Student: The target is 50S ribosomal protein L7Ae, with this sequence: MGLDLDKILGSLGIISSTGKLIYGSKLFDQIKSQKVKIIFTTSDMGKSQLKKINDKANFYNVKIINNLFDSEKLSKAIGKTNIKSVGVSDENFVKLLLNKIE

The starting minibinder is: QRRPSRRRARRRLRGMARDPPLSRRIRRGIYARVERLYRAREYEAALRFIDYARDDFGGNPGVNVESPEMRRLARRIRRRLRAAQ

In silico complex, binder last:
Amino acid sequence: MGLDLDKILGSLGIISSTGKLIYGSKLFDQIKSQKVKIIFTTSDMGKSQLKKINDKANFYNVKIINNLFDSEKLSKAIGKTNIKSVGVSDENFVKLLLNKIE
Amino acid sequence: QRRPSRRRARRRLRGMARDPPLSRRIRRGIYARVERLYRAREYEAALRFIDYARDDFGGNPGVNVESPEMRRLARRIRRRLRAAQ
Repeated sequence: MGLDLDKILGSLGIISSTGKLIYGSKLFDQIKSQKVKIIFTTSDMGKSQLKKINDKANFYNVKIINNLFDSEKLSKAIGKTNIKSVGVSDENFVKLLLNKIE
Repeated sequence: QRRPSRRRARRRLRGMARDPPLSRRIRRGIYARVERLYRAREYEAALRFIDYARDDFGGNPGVNVESPEMRRLARRIRRRLRAAQ
């Protein structure tokens, strides 16, 4: 893959350290409130949950990037356990991430 | 009496694309995580995280990841890493 996955994970870790990374029970609520601007999911996310979050992202016109890394790598990068999806709402962090993806 | 008021105004304008409270929050988060990794003896991870922080915020004076303090900490971590190998 041509993407620098370690740098993307590094940025997500920094965002997590600021308290501005969205995950867990808040994520779907904030997608519905249109606060989330970009979503990452892990390659090992269950198919039912993956369909649900992709459907929500499409409905609310939120950029979603699937399958860049597994839950173990994502969770370690952000200092958590068993995390399979995260969202970002801060425009400066979104721009930072998009520059690494696009 | 306060010549710095024009300097403060210029710093605010220069930082309008960067929220000063956010910049301080980023700095604190970065330094805290480096410290946690160092205490955990995860020296390679600490050095990688410093590099990620520099890649993301190297030109941001509010985050200041290229400070003398961070340089000294990185040097100490490199020394500890070499000693552990």

Tutor: Every structure and binding effect here comes from computation rather than measurement.

Student: Does binding rise after the binder substitution A53->I?

Tutor: No, predicted binding stays flat. Either side chain, on helix 3, only grazes target I14. The binder shifts, gaining contacts such as a salt bridge from its E42 to target K76 but losing others, including its D56 hydrogen bond to target S11. These may offset each other. The starting design remains the incumbent, on which the next step builds.

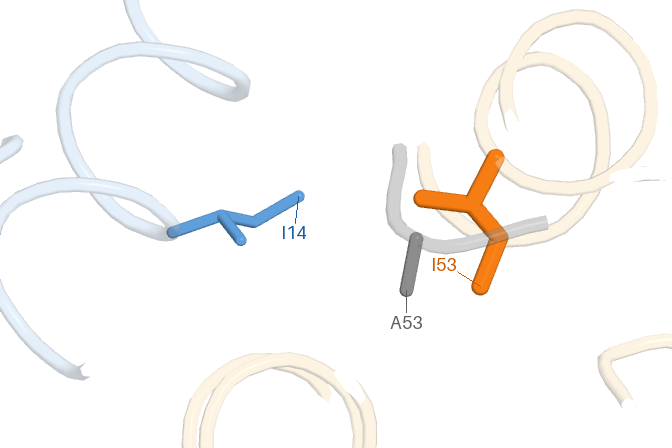
Binder A53->I beside target I14, with the old side chain gray, the new one orange and target residues blue. Here and below, any dashes link polar atoms that lie close in one sampled model; some don't hold up in repeat predictions, and the text doesn't count them.

Student: Can you tell me whether R33->F improves affinity?

Tutor: No, modelled affinity is steady. On helix 2, arginine hydrogen-bonds to the backbone of target K76 and A77, whereas phenylalanine rests against target G10 and A77. The pose shifts and binder R36 takes over the backbone bond to A77, perhaps compensating.

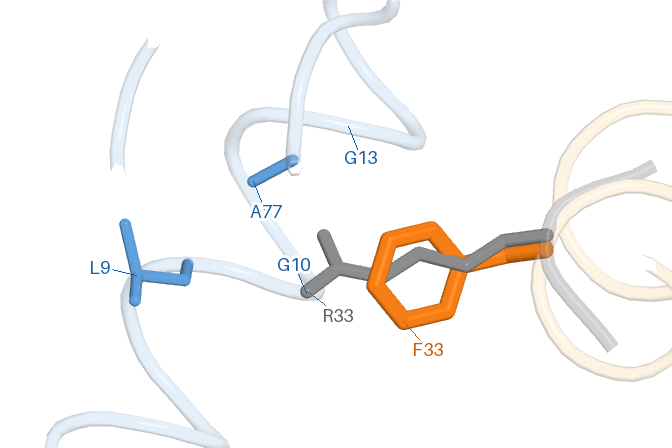
Binder R33->F near target G10 and A77, with the old binder overlaid on the new pose.

Student: Would D56->E be worth keeping?

Tutor: No, predicted binding declines. This helix 3 aspartate hydrogen-bonds to target S11, touches I14 and L96, and forms a salt bridge with K100. The variant has no reliable placement. Glutamate keeps the charge, so its extra length may be the problem.

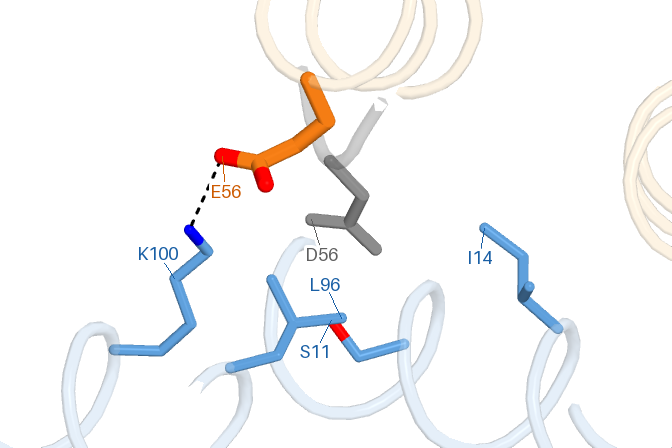
Binder D56->E among target S11, I14, L96 and K100.

Student: Which way does R33->Q shift affinity?

Tutor: Neither way; expected affinity is about the same. Glutamine keeps the backbone bond to target A77, and binder R36 picks up the one to K76. Binder E42 gains a salt bridge to target K76, while binder D55 loses its own to target K100.

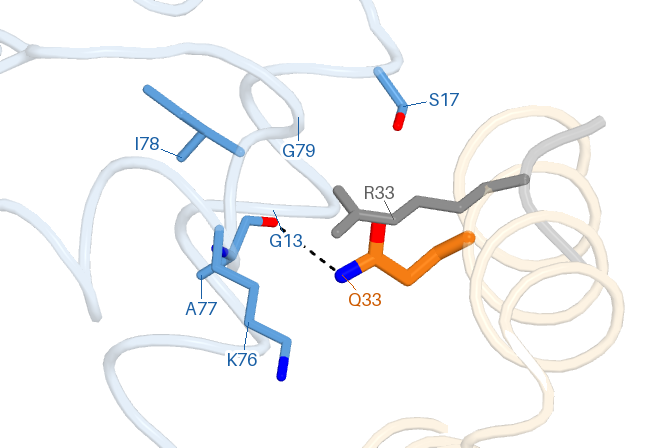
Binder R33->Q near target K76, A77 and I78.

Student: Evaluate the effect of F57->L.

Tutor: Computed affinity decreases. The helix 3 phenylalanine lies against target I14, and with leucine the binding pose is uncertain. A smaller hydrophobic group may cover that surface less well.

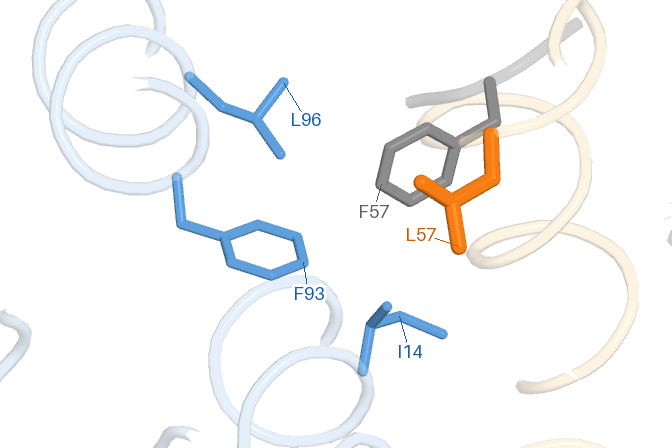
Binder F57->L beside target I14, F93 and L96.

Student: Does binding rise after R33->L?

Tutor: No, it is predicted to fall. Leucine's side chain cannot replace the hydrogen bonds to the backbone of target K76 and A77, and no dependable pose emerges to show whether anything compensates.

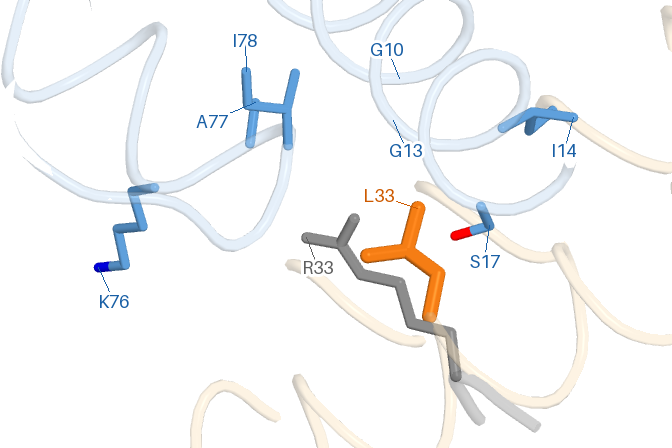
Binder R33->L near target I14, K76 and A77.

Student: Does F57->K improve affinity?

Tutor: No, modelled affinity drops sharply, with no convincing pose. Lysine replaces the ring against target I14 with a flexible, charged chain, which probably suits this nonpolar patch even less than leucine does.

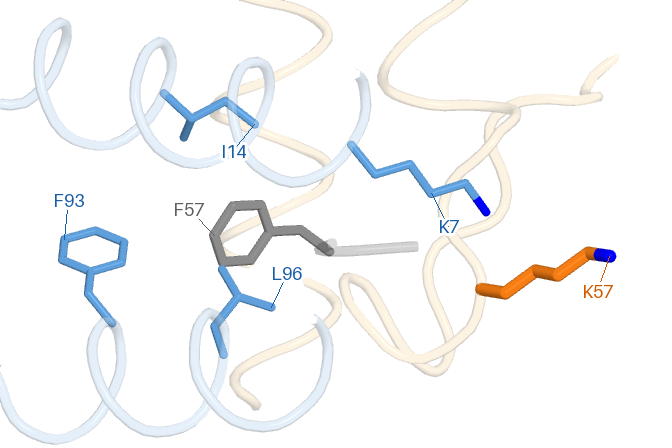
Binder F57->K near target I14, F93 and L96, with the variant overlaid on the earlier pose.

Student: If R33->K were adopted, would it help?

Tutor: No, predicted binding declines. Lysine touches target S17 and keeps the backbone bond to A77, but loses the one to K76. Positive charge alone apparently cannot stand in for arginine's branched, hydrogen-donating tip.

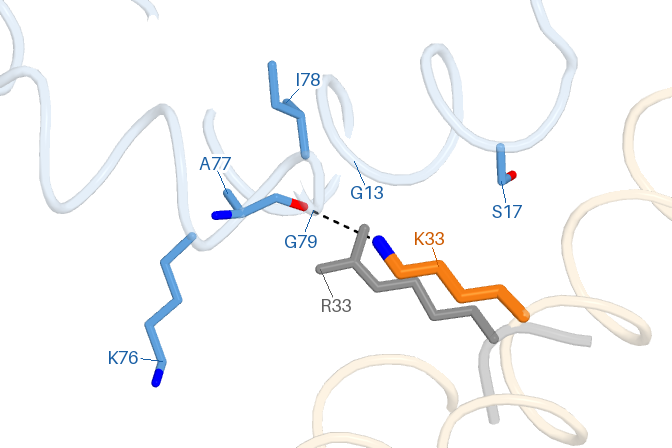
Binder R33->K near target S17, K76 and A77.

Student: Predict the direction in which Y52->F shifts affinity.

Tutor: Upward; affinity is expected to rise, and this becomes the incumbent. The helix 3 ring still sits against target D6 and G10, and now meets K7 too. Shedding the polar hydroxyl may let it settle more snugly on that target helix.

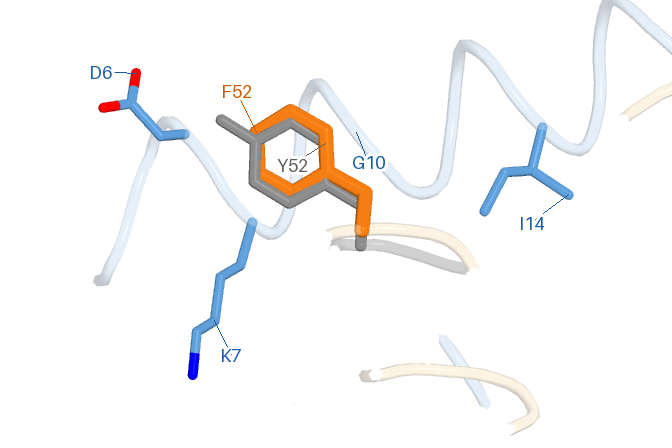
Binder Y52->F beside target D6, K7 and G10.

Student: With F52 in place, evaluate D56->E.

Tutor: Computed affinity decreases greatly. Glutamate keeps the salt bridge to target K100 but loses the S11 hydrogen bond and the contacts with I14 and L96. Binder I26, R33 and F49 also lose contacts. This suggests the site needs aspartate's short reach as well as its charge.

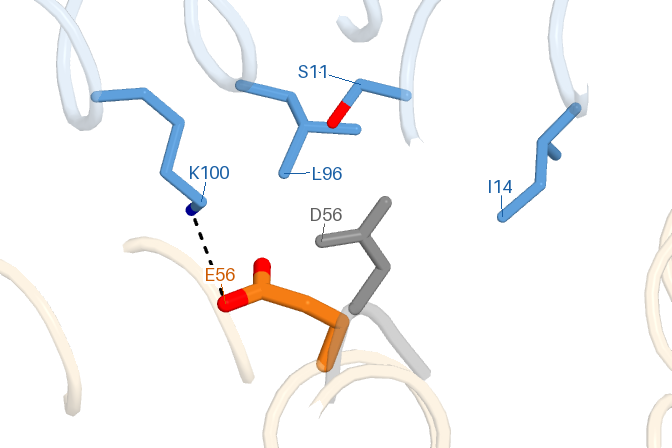
Binder D56->E with target S11, I14, L96 and K100.

Student: Determine whether binding rises after D56->Y.

Tutor: No, predicted binding falls steeply, and the binder cannot be placed reliably. Neutral tyrosine gives up the salt bridge to target K100 and is probably too bulky for aspartate's spot beside target S11.

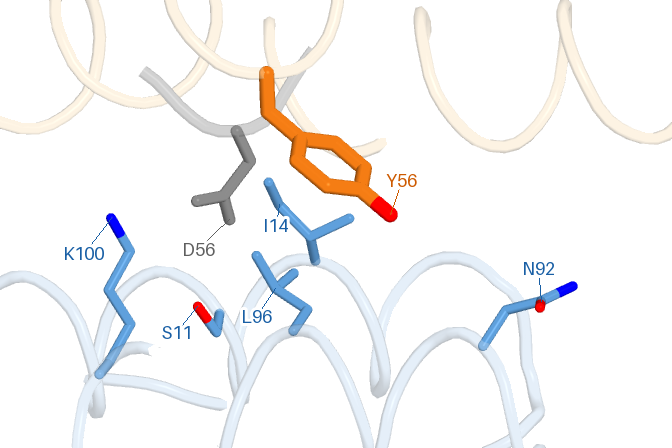
Binder D56->Y among target S11, I14, L96 and K100.

Student: Can you tell me whether F49->L improves affinity?

Tutor: No, modelled affinity drops a long way, leaving the pose in doubt. On helix 3, the ring covers target G13 and I14. Glycine has no side chain, so a broad ring can lie close, filling space that leucine may leave empty.

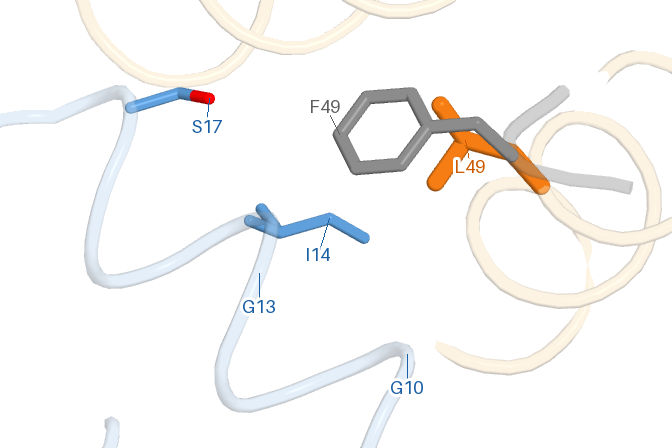
Binder F49->L beside target G13 and I14.

Student: Would R25->E be worth keeping?

Tutor: No, binding is predicted to decline. This helix 2 arginine sits near the like charge of target K20, but it also leans on T18 and K20 and hydrogen-bonds to the T18 backbone. Glutamate hardly reaches either residue. The lost contacts seem to outweigh any relief of repulsion.

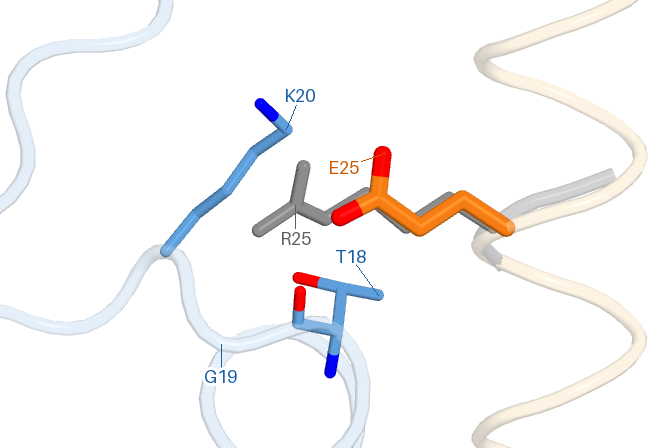
Binder R25->E near target T18, G19 and K20.

Student: Which way does A32->R move affinity?

Tutor: Upward, by a large predicted margin, so the incumbent now carries R32 and F52. Neither alanine nor arginine at this helix 2 position makes a lasting contact with the target, so the contacts do not explain the gain.

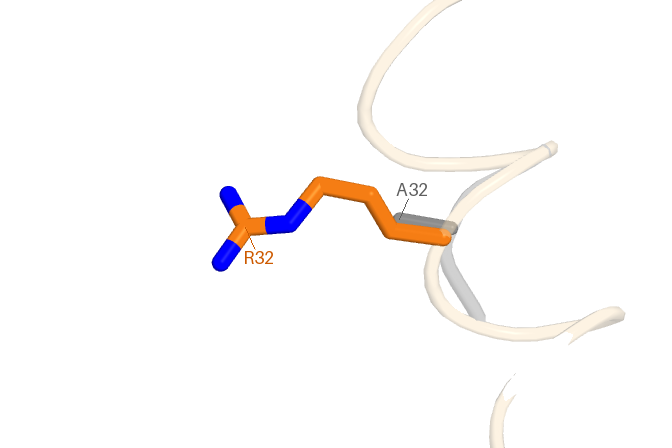
Binder A32->R, with no target residue near enough to draw.

Student: Evaluate the effect of R12->S.

Tutor: Computed affinity decreases. Neither residue, on helix 1, consistently touches the target, and binder M16 even gains a contact with target F93. The contacts leave this result unexplained too.

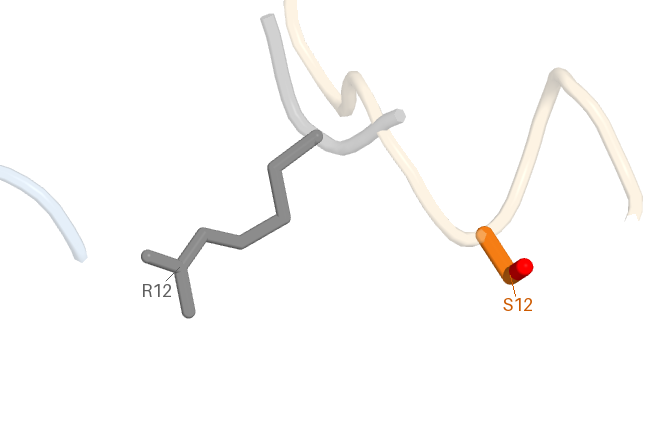
Binder R12->S, with the old binder overlaid on the new pose and no target residue near enough to draw.

Student: Does binding rise after R33->H?

Tutor: No, predicted binding falls sharply. In this incumbent, arginine bonds to the backbone of target A77 and I78. Histidine keeps the A77 bond and touches G10 and A77, but the binder shifts, and its I26, F49 and F52 lose contact with target T18, G13 and G10, respectively. That wider disruption may explain the cost.

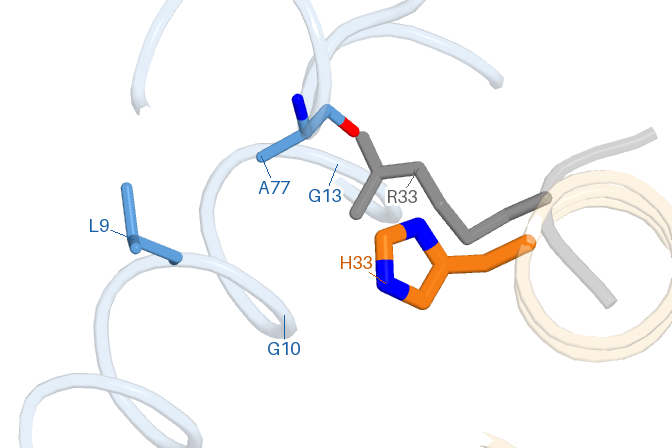
Binder R33->H near target G10 and A77, with the old binder overlaid on the new pose.

Student: Does I26->V improve affinity?

Tutor: No, modelled affinity is steady, and the incumbent stays. On helix 2, valine meets target T18 and F93 as isoleucine does, so the extra carbon appears dispensable.

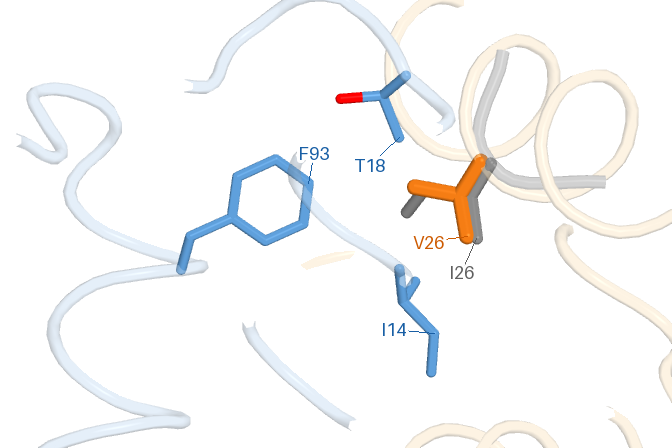
Binder I26->V near target T18 and F93.

Student: Which design comes out best overall?

Tutor: The one carrying Y52->F and A32->R, which has a confidently modelled interface and is predicted to bind far better than the start: QRRPSRRRARRRLRGMARDPPLSRRIRRGIYRRVERLYRAREYEAALRFIDFARDDFGGNPGVNVESPEMRRLARRIRRRLRAAQ

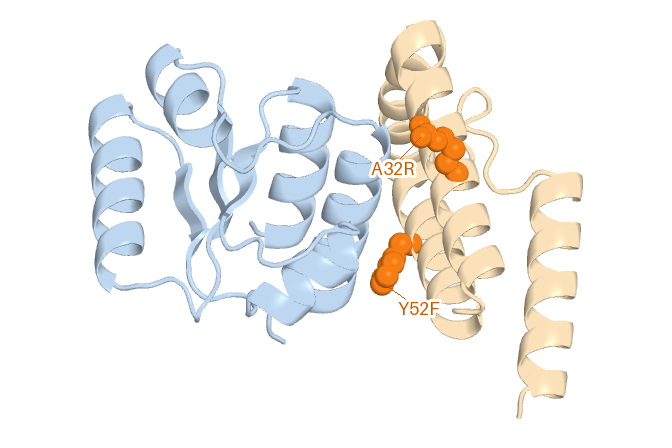
The final complex, with the target pale blue, the binder pale orange and binder R32 and F52 as orange spheres.

Student: What does this target want from a binder?

Tutor: The predictions favor phenylalanines at binder positions 49, 52 and 57, covering the target helix at D6, K7, G10, G13 and I14. Beside them, they favor a short acid, binder D56, linking target S11 and K100. Binder D55 pairs with target K7 and K100, though no step tests it.

On helix 2, they favor arginines at 25 and 33 that hydrogen-bond to the target's backbone, and isoleucine or valine at 26. Glutamine and phenylalanine are tolerated at 33 in the starting design, with rearranged contacts. Binder arginines at 12 and 32 are also favored, despite making no stable contact.

In the binder, the predictions argue against leucine at 49 or 57, lysine at 57, larger residues at 56, charge reversal at 25, and leucine, lysine or histidine at 33.